User: The target is a Tox-PL-2 domain-containing protein from Cyanophyceae.

Target sequence: MSDFSDEEIYREIGAIVSEYDILKCDECAKAVLKWLAENRIAGKLLRLKTRFDDEDFILSERMLQKGLGESITENGTHYGVEVRGRVFDNLSAQGMFRTEWVKDFSCPSDEFVVEELENFD

Starting nanobody, numbered sequentially along the chain: QVQLQESGGGLVQPGGSLRLSCAASGFTGSIYSTYWVRQAPEKGLEWVSTIKAGTDDTYYADSVKGRFTVSRDNAKNTLYLQMNSLKPEDAAQYYCAKMVGKGRSLSFIYRGQGTQVTVSS

In silico complex, binder last:
């Protein structure tokens, strides 16, 4: 059982993810998972991927809000870590409910596959 | 034959209102996320708002929040941008758009000719 409150966990993860630039989602997720493992806190690795293999472009509304209309990925894949009901990634310091996290993204078809992974591919 | 056609621009005084329309033809607009973007002379494209596929959740650039409202009329396959409290800074060519293509070589947007909004000081 962790000694951290949910709020403390969210603040620590927010600090971690803030160190990673737009194309560093995998490095960000690895850093979060490492911190969780070191503190014996459960987390889930989520992979969001465009449904069609020929779509390598994903926009994020969080990034559009910041004036950045560039793709957040080079291969149609984005990672996040869900912990204590919130998903964290490199695009913002605050966690999101999974449903809101998925809605943040758009691609040409607007179709995605979201999977919980044990390990990185 | 897939098209987006903007209309409803014009000349208004500061503080005035306009409603822009974006008519989709050759596809069902509601199954794709659709964007309003704008371009002032000598400037790049600026994202204005998004309406999400399926859910119709809406997002706005900070510069227009509280003044602009995007909506959809599925019976007419048309999006609207209601612009209130217009400022000289809002003067631009306005386009509606959706994502097309794949990979980093893709253009962000499939768009029409646009519609001009002019705000006289």
């Amino acid at each position: 059982m962790s000694d951290f409150s949910d709020e403390e966990i969210y603040r620590e993860i927010g600090a971690i993810v803030s160190e990673y630039d737009i194309l560093k989602c995998d490095e960000c997720a690895k850093a979060v998972l490492k911190w969780l493992a070191e503190n014996r806190i459960a987390g889930k690795l989520l992979r969001l991927k465009t449904r069609f293999d020929d779509e390598d472009f994903i926009l994020s509304e969080r990034m559009l809000q910041k004036g950045l209309g560039e793709s957040i990925t080079e291969n149609g894949t984005h990672y996040g870590v869900e912990v204590r009901g919130r998903v964290f990634d490199n695009l913002s310091a605050q966690g999101m409910f999974r449903t809101e996290w998925v809605k943040d993204f758009s691609c040409p078809s607007d179709e995605f596959v979201v999977e919980e992974l044990e390990n990185f591919d | 034959q897939v098209q987006l056609q903007e209309s409803g621009g014009g000349l208004v005084q500061p503080g005035g209102s306009l409603r822009l329309s974006c008519a989709a033809s050759g596809f069902t607009g509601s199954i794709y996320s659709t964007y309003w973007v704008r371009q002032a002379p000598e400037k790049g494209l600026e994202w204005v708002s998004t309406i999400k596929a399926g859910t119709d959740d809406t997002y706005y650039a900070d510069s227009v929040k509280g003044r602009f409202t995007v909506s959809r009329d599925n019976a007419k396959n048309t999006l609207y941008l209601q612009m209130n409290s217009l400022k000289p800074e809002d003067a631009a060519q306005y386009y509606c758009a959706k994502m097309v293509g794949k990979g980093r070589s893709l253009s962000f947007i499939y768009r029409g000719q646009g519609t001009q909004v002019t705000v006289s000081s």

Expert: All structures and changes in binding described here are predicted, not measured.

User: What does the nanobody mutation D57E do?

Expert: D57, in CDR2, lies against target K103 and forms a salt bridge with it. Predicted binding is far weaker with glutamate, so the starting design remains the reference. No reliable pose emerges. Since the charge is unchanged, the longer side chain may place it poorly.

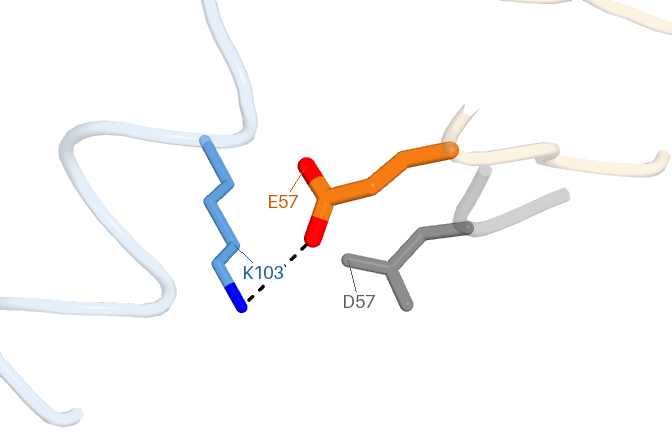
D57E is shown beside target K103, with the old side chain gray, the new one orange and the target blue. In every panel, a dashed line is a polar contact in that particular model; the description keeps to bonds found in a majority of the models.

User: What about Y35L, T55Y and L106V together?

Expert: Y35 in CDR1 touches target L64 and hydrogen-bonds to target S106. T55 in CDR2 has no stable contact, and L106 in CDR3 grazes target F57. This variant scores far below the reference and cannot be placed confidently. Losing the aromatic ring at 35 is a possible cause, but no mutation is isolated.

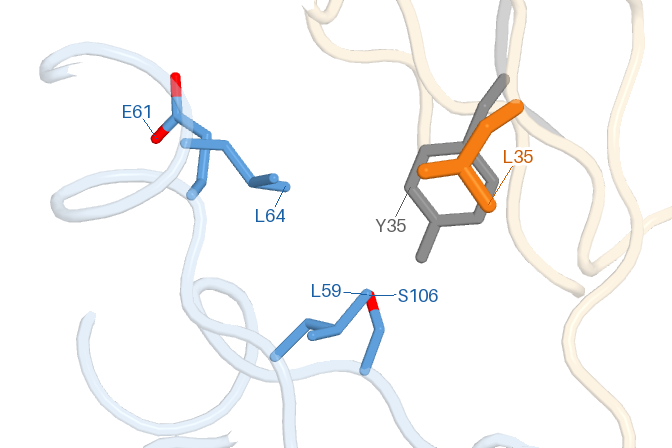
Y35L is shown with target L59, E61, L64 and S106.

User: And D57W?

Expert: This gives up the salt bridge to target K103. It is predicted to strengthen binding and becomes the reference. Tryptophan rests against target E100 and K103, so its broad ring may compensate by covering their aliphatic portions.

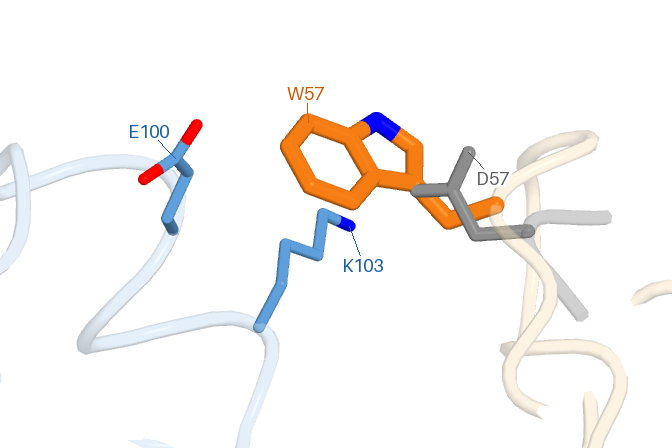
D57W is shown with target E100 and K103.

User: How does S105R fare?

Expert: S105, in CDR3, only brushes target F57. The variant scores below the reference. Arginine skims target F57, G69 and E70, and binder R104 gains a salt bridge to target E74. However, binder Y35 loses contact with target L64, and binder D62 loses a backbone hydrogen bond to target Q65, suggesting an unfavorable shift in pose.

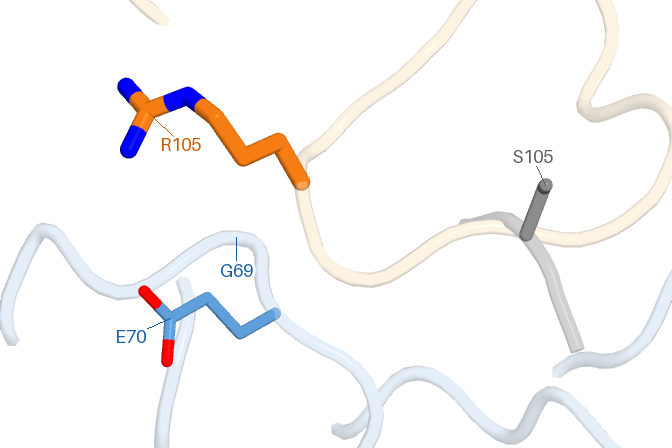
S105R is shown near target G69 and E70, with the old binder laid onto the new pose.

User: What if S105R comes with W57D and M99I?

Expert: S105 grazes target F57, W57 contacts target E100 and K103, and M99 in CDR3 nestles among target F57, L59, S106, C107 and P108. The combination is predicted to impair binding greatly. D57 regains its salt bridge, I99 keeps methionine's partners, R105 has no lasting contact, and binder S107 meets target F57. These contacts do not explain so large a drop.

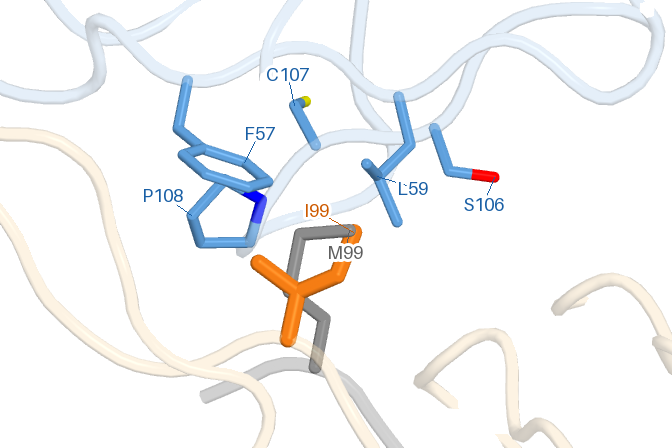
M99I is shown among target F57, L59, S106, C107 and P108.

User: What happens with I109L?

Expert: I109, in CDR3, makes no consistent target contact. Predicted binding is stronger, and I109L joins D57W in the reference. Leucine reaches target F57, as does binder F108, while binder M99 adds target I58 and binder K102 adds target D56. Binder Y59 and D62 lose hydrogen bonds, but leucine's different branching may seat CDR3 better on this hydrophobic patch.

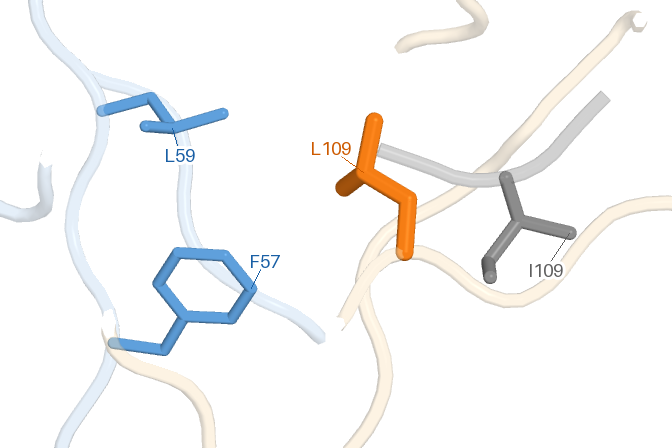
I109L is shown with target F57 and L59.

User: And I31K?

Expert: I31, in CDR1, lightly touches target D110. The variant scores level with the reference and is not kept. Lysine only skims target S109 and D110, apparently forming no salt bridge.

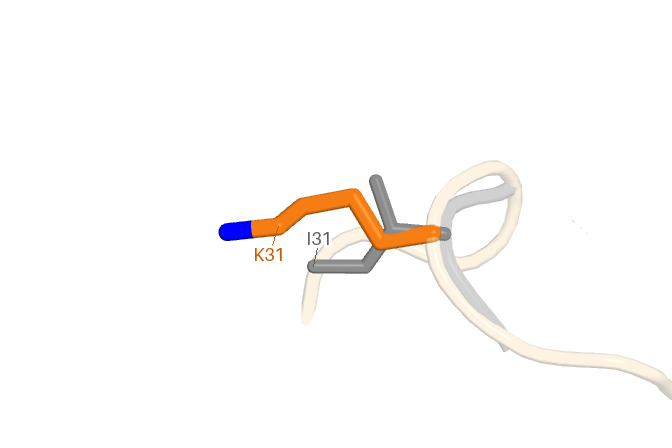
I31K is shown with no target residue close enough to draw.

User: What does K102H do?

Expert: K102, in CDR3, leans on target D56. Predicted binding is essentially unchanged, so lysine stays. Histidine keeps that contact and adds a hydrogen bond to the same aspartate, which may merely replace a bond to water.

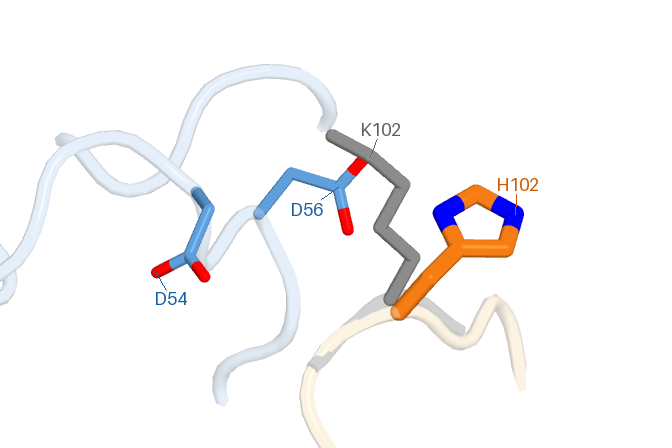
K102H is shown with target D54 and D56.

User: How about T55S?

Expert: T55 has no regular partner on the target. The variant scores about the same, leaving the reference in place. Serine just brushes target K103, so threonine's methyl group probably matters little.

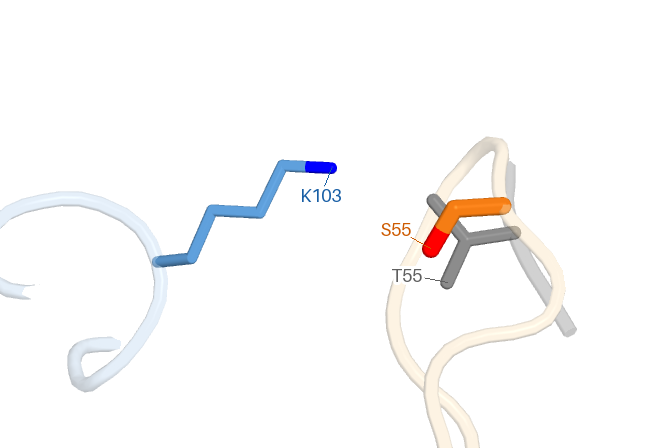
T55S is shown near target K103.

User: And R104G?

Expert: R104, in CDR3, shares a backbone hydrogen bond with target S71. The mutation is predicted to weaken binding. That bond survives, and binder K52 and S105 gain contacts with target E61 and E70, respectively. But binder M99 loses target I58, and binder L109 loses target F57. Glycine's flexibility may loosen the loop.

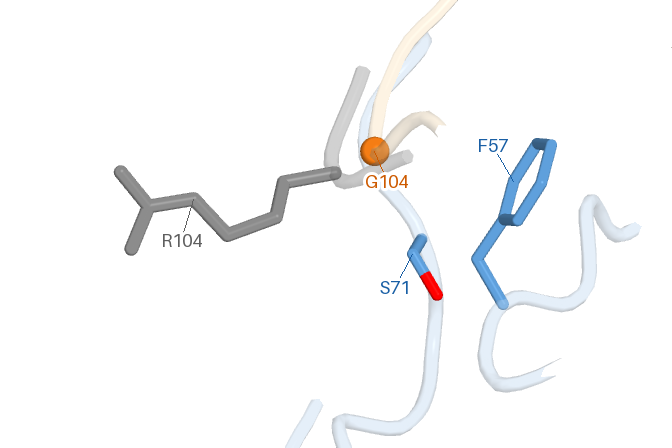
R104G is shown with target F57 and S71.

User: What about S105Y?

Expert: In the current reference, S105 grazes target F57, G69, E70 and S71. Tyrosine scores below it. The ring only brushes target G69, and binder M99 and L109 again lose target I58 and F57. As with arginine, a bulky side chain here seems to disturb packing elsewhere.

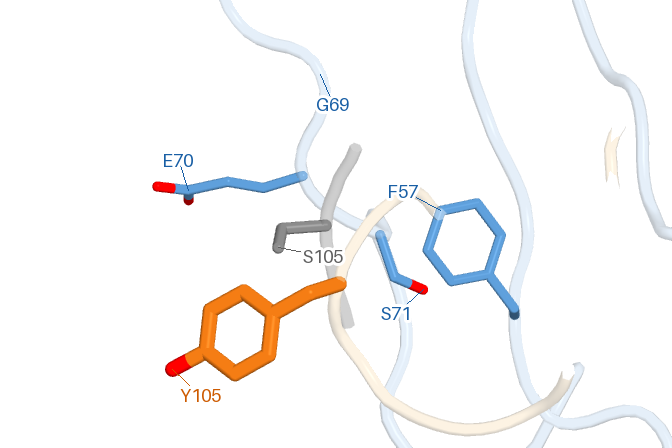
S105Y is shown with target F57, G69, E70 and S71.

User: How does K52E fare?

Expert: K52, in CDR2, hydrogen-bonds to target S106 and to the backbone of target K103 and F105. Predicted binding is far weaker, with no dependable pose. Glutamate cannot donate those bonds and would probably be repelled by the backbone oxygens.

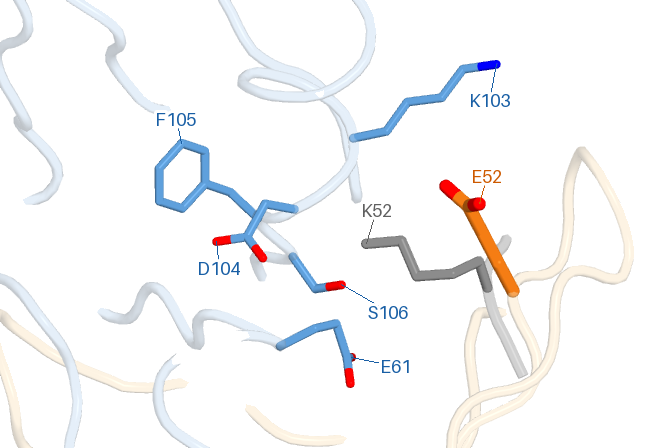
K52E is laid onto the earlier pose beside target E61, K103, D104, F105 and S106.

User: What about M99Y, L106I and F108M together?

Expert: M99 contacts target F57 through L59 and S106 through P108. L106 lies on target G69, with their backbones hydrogen-bonded, and F108 touches target F57. The variant scores far below the reference. I106 keeps its contacts and adds target L64, but Y99 retains only target F57 and P108, and M108 has no stable partner. Binder S33 and K102 also lose contacts. Poorer hydrophobic packing is plausible, though no single mutation can be blamed.

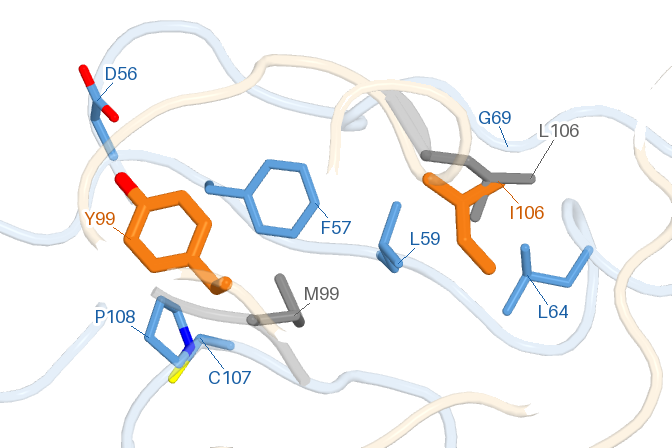
M99Y and L106I are shown with target D56, F57, L59, L64, G69, C107 and P108.

User: And K98F?

Expert: K98, at the base of CDR3, scarcely reaches target P108. Phenylalanine is predicted to weaken binding sharply, and the pose is uncertain. So slight a contact does not explain this, although lysine might support the loop's shape.

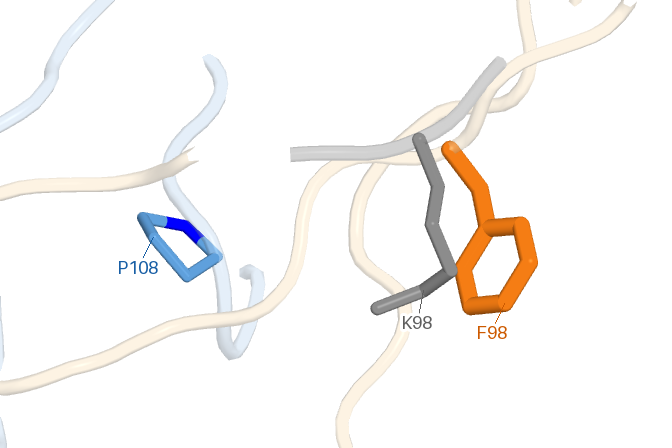
K98F is laid onto the earlier pose near target P108.

User: What do I31K, Y35F and W57D do together?

Expert: In the reference, I31 grazes target D110, Y35 rests on target L59, and W57 lies against target K103. The combination is predicted to improve binding and becomes the reference. K31 and F35 keep the same partners, while D57 restores the salt bridge. I31K alone is neutral and tryptophan earlier outscores aspartate, which points toward Y35F: a ring without a hydroxyl may better suit target L59. No variant isolates it, however.

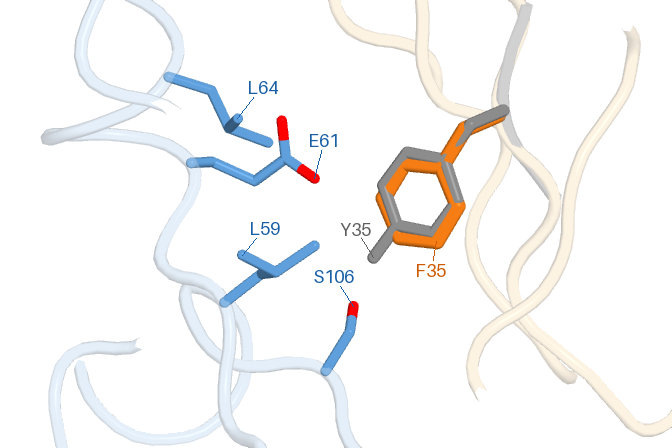
Y35F is shown with target L59, E61, L64 and S106.

User: Which design is best overall, and what does this target want?

Expert: That last variant ranks highest, with far stronger predicted binding than the start and a confidently modelled interface. Its net mutations are I31K, Y35F and I109L.

Final sequence: QVQLQESGGGLVQPGGSLRLSCAASGFTGSKYSTFWVRQAPEKGLEWVSTIKAGTDDTYYADSVKGRFTVSRDNAKNTLYLQMNSLKPEDAAQYYCAKMVGKGRSLSFLYRGQGTQVTVSS

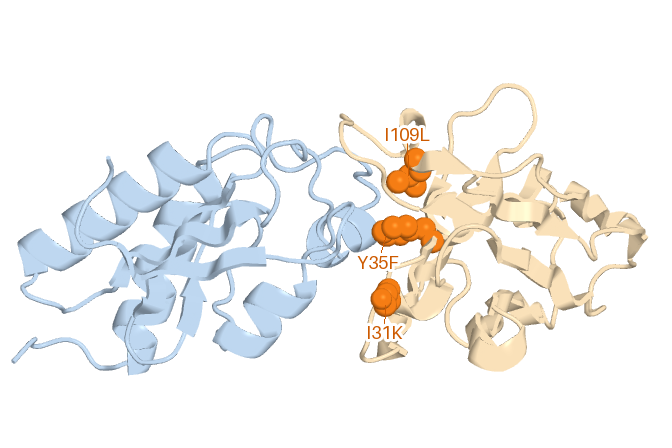
The final complex shows the target in pale blue and the binder in pale orange, with side chains that differ from the start as orange spheres.

The predictions favor hydrophobic cover for target F57, I58 and L59, supplied by binder F35, M99, F108 and L109. Around this patch, they favor a positive hydrogen-bond donor at binder position 52, and aspartate or tryptophan at 57 against target K103. Binder S33 bonds to target D110, while binder W47, T50, Y59, Y60 and D62 engage the target helix bearing E61, L64 and Q65, though no variant tests these positions.

CDR3 also makes backbone hydrogen bonds to target D56, G69 and S71, so its shape appears important. Binder positions 31, 55 and 102 tolerate the single mutations tried. The predictions disfavor glutamate at 52 or 57, phenylalanine at 98, glycine at 104 and bulky side chains at 105. Leucine at 35 and replacements for M99 are suspect too, but only on evidence from combined mutations.